Client: My target is a MarR-family transcriptional regulator from Halodesulfovibrio aestuarii: MSQPSQTAHSIFSISALHAHCMKQLNAQLSVHGINFTEFMILQSLENAAENTMRRIELANAVNLTASGVTRVLHPMERIHLIEKRSNPRDARISLVKLTSAGKTIYADALITVESCAESLMAPLTSNQIETLTGLIKKLSV

My starting antibody Fv is: VH: QVQLVETGGGLVQPGGSLRLSCEASEISSTNYPMTWVRQAPGKGLEWVSLIFPRGSTSLSDSLKGRFTVSRDNSKNTMNLEMNSLRAGDTAVYYCARGGRRRPRRLEVWGQGTTVTVSS VL: AIQLTQSPSSLSASVGDRVTITCQATHDIKKFLNWYQQKPGKAPKLLIYDASKLHTGVPSRFSGSGFGTTFTFTISSLQPEDIATYFCHQDYDGQQIFGPGTKVEIK

How does it sit?

Consultant: Every structure and outcome here is computed, not measured. Residues are numbered sequentially along each chain.

The Fv lies across target helices. In heavy-chain CDR-H2, Phe52 rests on target Val31, His32 and Asp108, while Arg54 and Ser56 hydrogen-bond to Asp108. CDR-H3 reaches target Gln28, Ser115 and Glu118, and the light chain covers the stretch from target Lys23 to Ser30.

Client: Will the target be bound less tightly after heavy-chain R54K and G55Y?

Consultant: Yes, far less tightly, the model predicts. Arg54 lies against target Ala107 and Asp108, which Gly55 only grazes. The variant has no reliable placement, so its contacts cannot show which change is responsible.

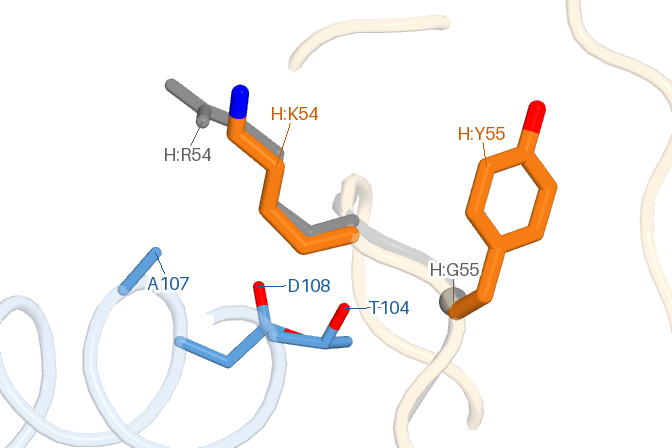
Heavy-chain R54K and G55Y, overlaid on the earlier pose near target Thr104, Ala107 and Asp108, with old side chains gray, new ones orange and target residues blue. In every panel, a dashed line is a polar contact in that particular model; the text goes by what most predictions agree on, which may be fewer bonds.

Client: Does heavy-chain F52H impair binding?

Consultant: Yes, predicted binding is impaired. The Fv adopts a different pose, with His52 leaving target Val31 and His32 to hydrogen-bond with Thr104 and touch Ile105. A smaller, more polar ring probably suits the original patch less well.

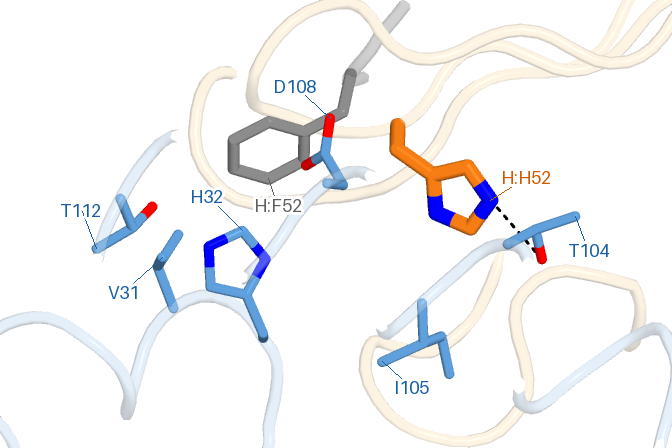
Heavy-chain F52H with target Val31, His32, Thr104, Ile105 and Asp108.

Client: Are heavy-chain P103F and light-chain D93R bad news for binding?

Consultant: No, good news: predicted binding rises, and this becomes the running best. Pro103 makes no lasting contact, whereas Phe103 presses on target Ile111 and Ser115. The pose shifts, bringing heavy-chain Pro33, Phe52 and Pro53 onto Ile111 too, though heavy-chain Arg101 loses its salt bridge to target Glu118.

Light-chain Arg93 reaches target Ala27 and Lys23, despite sharing the lysine's charge. Covering the hydrophobic Ile111 plausibly helps, but this trial cannot separate the changes.

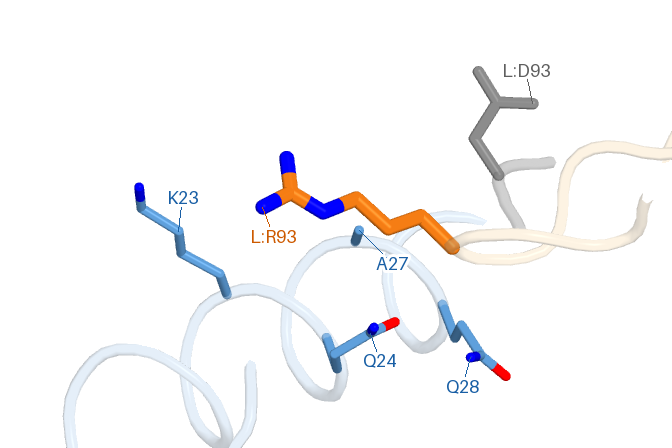
Light-chain D93R near target Lys23 and Ala27, with the old binder overlaid on the new pose.

Client: Are heavy-chain R101N and light-chain R93Q expected to increase affinity?

Consultant: No; little change is expected, so the running best stays. Asn101 keeps the backbone hydrogen bond to target Ser115 but gives up arginine's contact with Glu114 and Glu118. Gln93 trades target Lys23 and Ala27 for a hydrogen bond to Gln24. Either both changes are mild or they cancel.

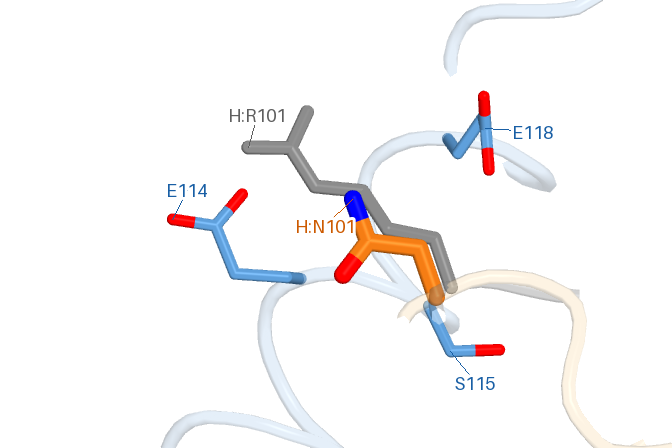
Heavy-chain R101N with target Glu114, Ser115 and Glu118.

Client: Would ordering heavy-chain R100G give me a better binder?

Consultant: Yes, a better one by prediction, and the new running best. Arg100 only brushes target Ile111, and glycine makes no stable contact. Heavy-chain Arg102 newly settles against target Ser119. Glycine may relieve crowding or charge repulsion in this arginine-rich loop, but the contacts explain little.

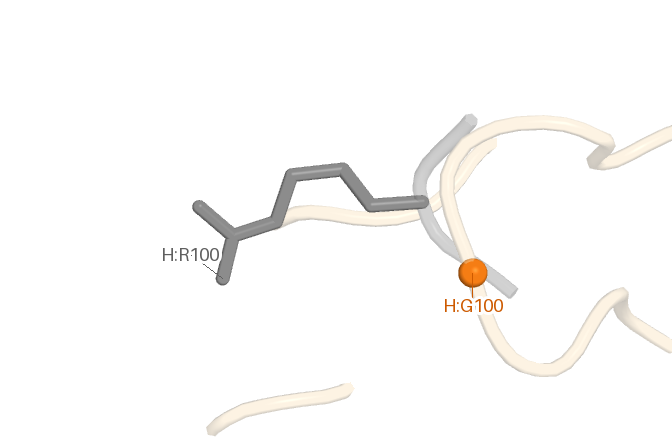
Heavy-chain R100G, with no target residue near enough to draw.

Client: Will the target be bound less tightly after heavy-chain F103Y and light-chain D50N?

Consultant: Yes, less tightly in the model, so neither is kept. Tyr103 touches target Ile111 and Ser115 just as phenylalanine does. Asn50 loses a faint contact with target Ala122, and heavy-chain Arg102 leaves target Ser119. Burying tyrosine's hydroxyl could be costly, though the light-chain change may also matter.

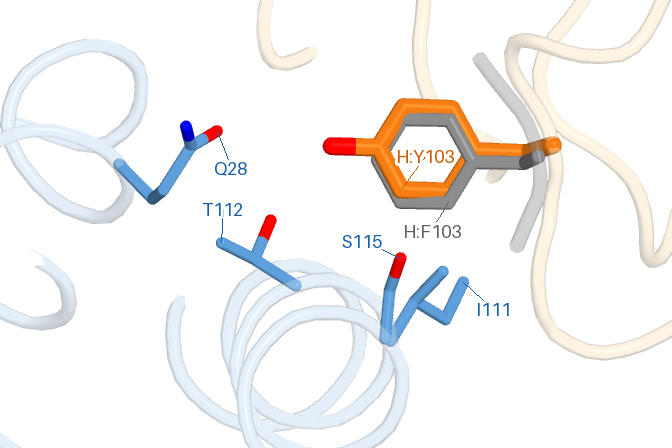
Heavy-chain F103Y with target Ile111, Thr112 and Ser115.

Client: Do heavy-chain G55L and light-chain R93L impair binding?

Consultant: Yes, the prediction is weaker binding. Leu55 retains the backbone hydrogen bond that Gly55 now makes to target Asp108. Leu93 moves from target Lys23 and Ala27 to Gln24, Gln28 and Leu120. Meanwhile heavy-chain Arg104 loses its hydrogen bond to Gln28, and heavy-chain Arg102 its contact with target Ser119. Those losses may outweigh the new packing.

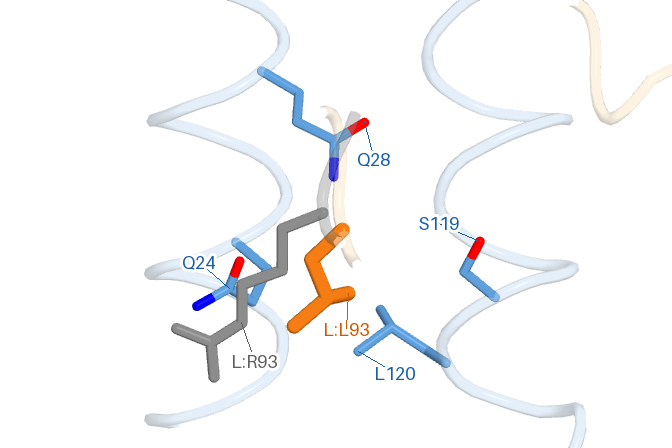
Light-chain R93L near target Gln24, Gln28 and Leu120, with the old binder overlaid on the new pose.

Client: Is heavy-chain G55M bad news for binding?

Consultant: No, the predicted news is neutral, and Gly55 stays. The bond to target Asp108 comes from the backbone, so methionine preserves it while adding no contact. Evidently this position can hold a long, flexible side chain.

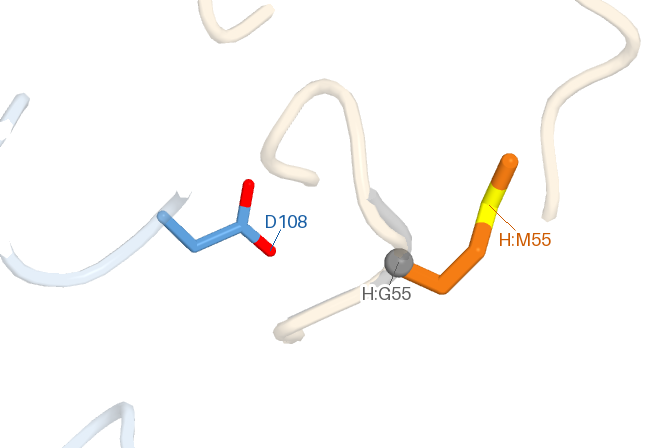
Heavy-chain G55M with target Asp108.

Client: Is light-chain R93E expected to increase affinity?

Consultant: No; essentially no change is expected, and Arg93 stays. Glutamate removes the like-charge pairing with target Lys23, but also leaves Ala27 and merely skims Gln24 and Gln28. Since reversing the charge matters so little, I infer that heavy-chain Phe103 contributes more of their shared gain.

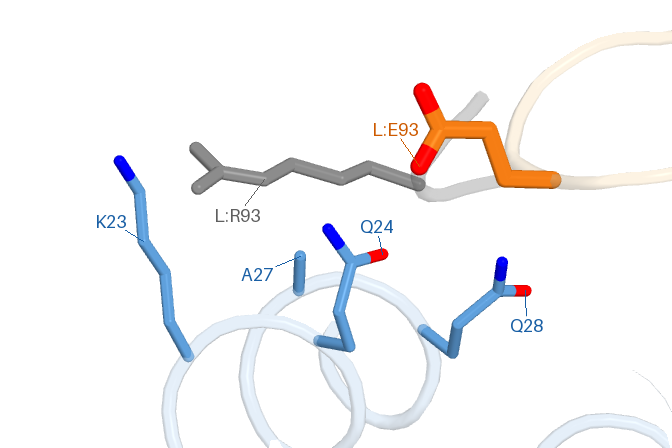
Light-chain R93E with target Lys23, Gln24, Ala27 and Gln28.

Client: Would ordering heavy-chain S28T and R102Q give me a better binder?

Consultant: Yes, a better predicted binder, and both enter the running best. Neither residue at position 28 holds a contact with the target. Arg102 simply leans on target Glu118 and Ser119, whereas Gln102 hydrogen-bonds to Glu118 and to both the side chain and backbone of Ser115. Heavy-chain Phe103 also gains target Thr112, while heavy-chain Phe52 slips off Ile111.

An amide can both donate and accept hydrogen bonds, making glutamine the likelier contributor, although it is not tested alone.

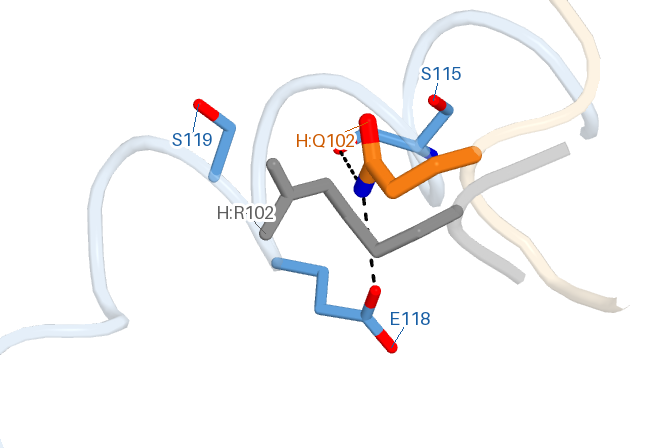
Heavy-chain R102Q with target Ser115, Glu118 and Ser119.

Client: Will the target be bound less tightly after heavy-chain R54S and S56V?

Consultant: Yes, much less tightly by prediction. Ser54 hydrogen-bonds to target Asp108 but lacks arginine's packing there and on Ala107. Val56, with no hydroxyl, abandons Asp108 for target Val31, and heavy-chain Gly55 loses its bond too. The loop's hold on that carboxylate seems hard to replace.

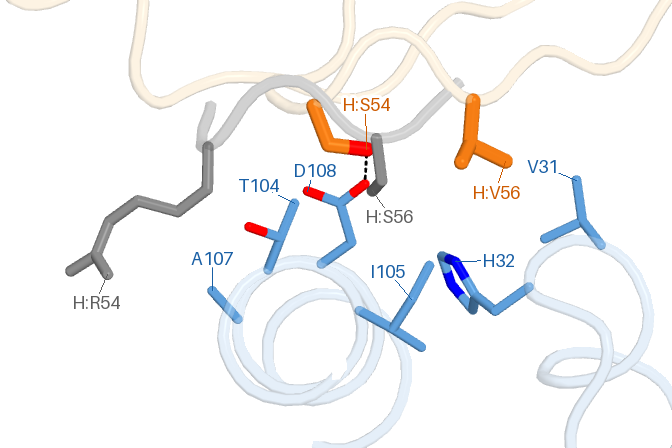
Heavy-chain R54S and S56V with target Val31, Ala107 and Asp108.

Client: Does heavy-chain F52K impair binding?

Consultant: Yes, predicted binding is severely impaired, and no dependable pose emerges. Phe52 covers target Val31, His32 and Asp108. A flexible, charged chain probably cannot replace that flat, nonpolar surface, even with an aspartate nearby.

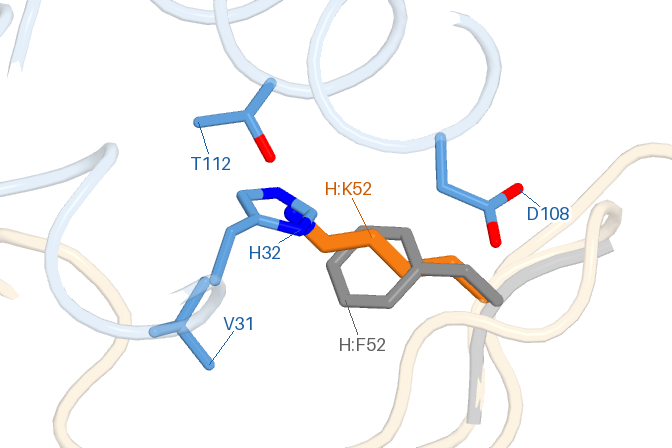
Heavy-chain F52K, overlaid on the earlier pose near target Val31, His32 and Asp108.

Client: Are heavy-chain G55N and light-chain D91P bad news for binding?

Consultant: Yes, modelled binding suffers badly. Asn55 keeps the backbone bond to target Asp108, and Pro91 loses only a light touch on target Gln28. Farther away, heavy-chain Arg101 and Gln102 both lose backbone-mediated bonds with target Ser115. Proline may distort CDR-L3 and disturb the neighboring CDR-H3, but the asparagine cannot be cleared.

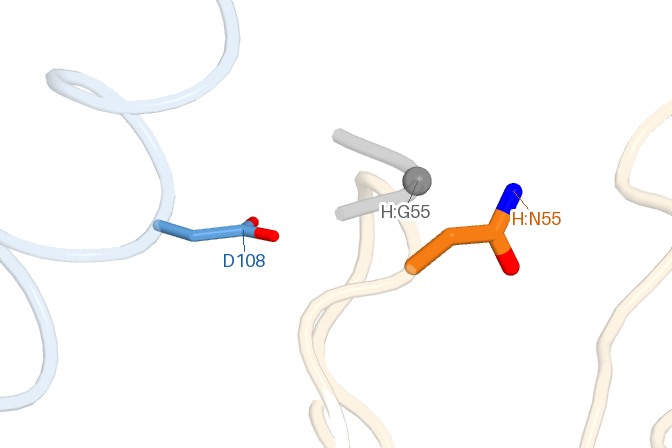
Heavy-chain G55N with target Asp108.

Client: Are heavy-chain L50F and R104K expected to increase affinity?

Consultant: No; about the same affinity is expected, so neither is kept. Phe50 packs against target Val31, which leucine hardly reaches, and heavy-chain Ser58 joins it there. Lys104 hydrogen-bonds to target Gln28 but loses arginine's packing and its bond to that residue's backbone. The extra contacts bring no net gain.

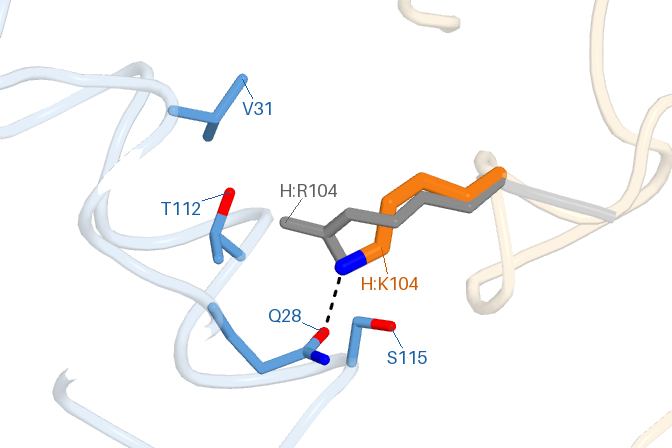
Heavy-chain R104K with target Gln28 and Val31.

Client: Would ordering heavy-chain F52E and Q102L give me a better binder?

Consultant: No, a far worse one by prediction, with no trustworthy pose. Glutamate would replace the ring with a negative charge beside target Asp108, and leucine cannot form glutamine's hydrogen bonds to target Ser115 and Glu118. Either could be damaging.

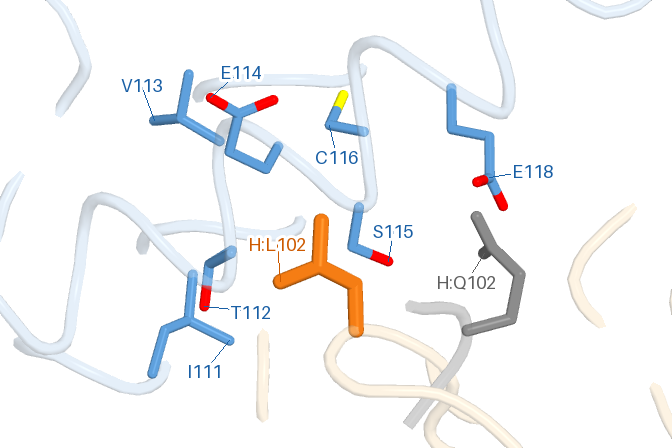
Heavy-chain Q102L, overlaid on the earlier pose near target Glu114, Ser115 and Glu118.

Client: Will the target be bound less tightly after heavy-chain F52W and F103L?

Consultant: Yes, the computed loss is large. Trp52 keeps phenylalanine's partners and adds target Ile111 and a hydrogen bond to Thr112, which Leu103 no longer touches. The pose shifts, and heavy-chain Arg101 loses its salt bridge to target Glu114 and its bond to Ser115. The bulkier ring may displace CDR-H3, or leucine may fill its site poorly.

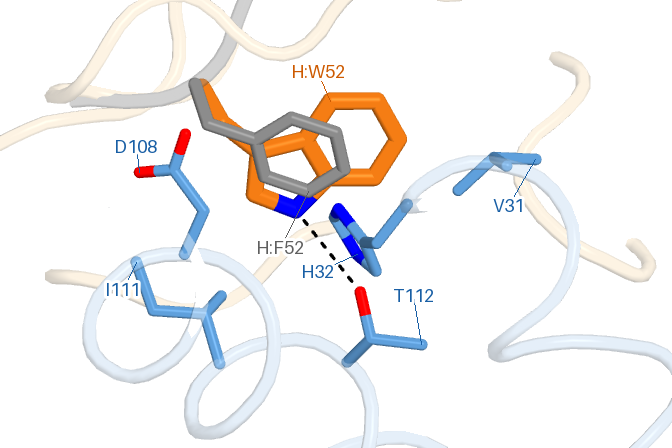
Heavy-chain F52W with target Val31, His32, Asp108, Ile111 and Thr112.

Client: Does heavy-chain R104K alone impair binding?

Consultant: No; predicted binding is left intact, and the running best stands. Lysine scarcely reaches target Gln28, where arginine packs and hydrogen-bonds. The backbones of light-chain Asp91 and Tyr92 bond to Gln28 instead, perhaps compensating.

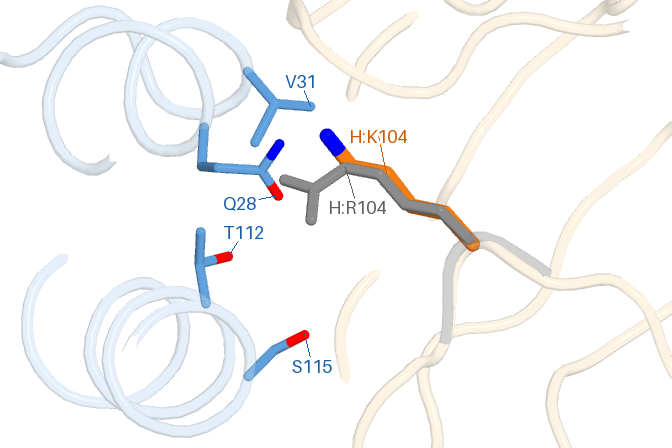
Heavy-chain R104K with target Gln28, Val31, Thr112 and Ser115.

Client: Which design is best overall?

Consultant: The one carrying heavy-chain S28T, R100G, R102Q and P103F with light-chain D93R. It is predicted to bind far better than the start, with a confidently modelled interface: VH: QVQLVETGGGLVQPGGSLRLSCEASEITSTNYPMTWVRQAPGKGLEWVSLIFPRGSTSLSDSLKGRFTVSRDNSKNTMNLEMNSLRAGDTAVYYCARGGGRQFRRLEVWGQGTTVTVSS VL: AIQLTQSPSSLSASVGDRVTITCQATHDIKKFLNWYQQKPGKAPKLLIYDASKLHTGVPSRFSGSGFGTTFTFTISSLQPEDIATYFCHQDYRGQQIFGPGTKVEIK

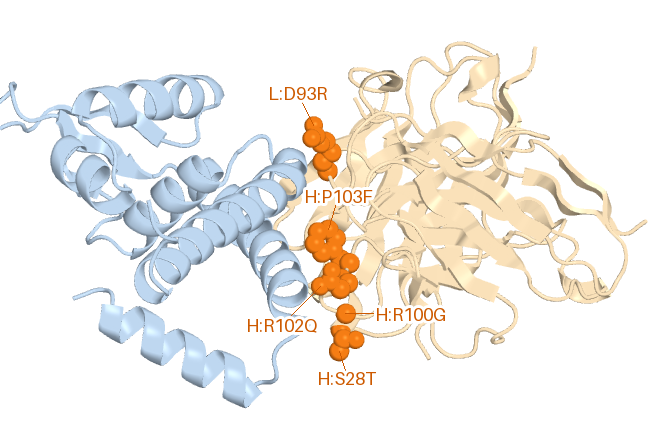
The whole final complex, with the target pale blue, the binder pale orange and side chains that differ from the start as orange spheres.

Client: What does this target want from a binder?

Consultant: The predictions favor phenylalanine at heavy-chain 52, over target Val31 and His32, and at heavy-chain 103, over target Ile111, Thr112 and Ser115. They favor heavy-chain Arg54 and Ser56 holding target Asp108 through backbone and hydroxyl bonds. In CDR-H3, they prefer glycine to arginine at 100, and glutamine at 102 to bond with target Ser115 and Glu118.

Heavy-chain 55 tolerates methionine, heavy-chain 104 lysine, and light-chain 93 either charge. The predictions argue against histidine or charged residues at heavy-chain 52 and, from paired changes only, against dismantling the Asp108 contacts or putting proline at light-chain 91. They also warn against judging a change by its new contacts alone, since those can come with losses elsewhere.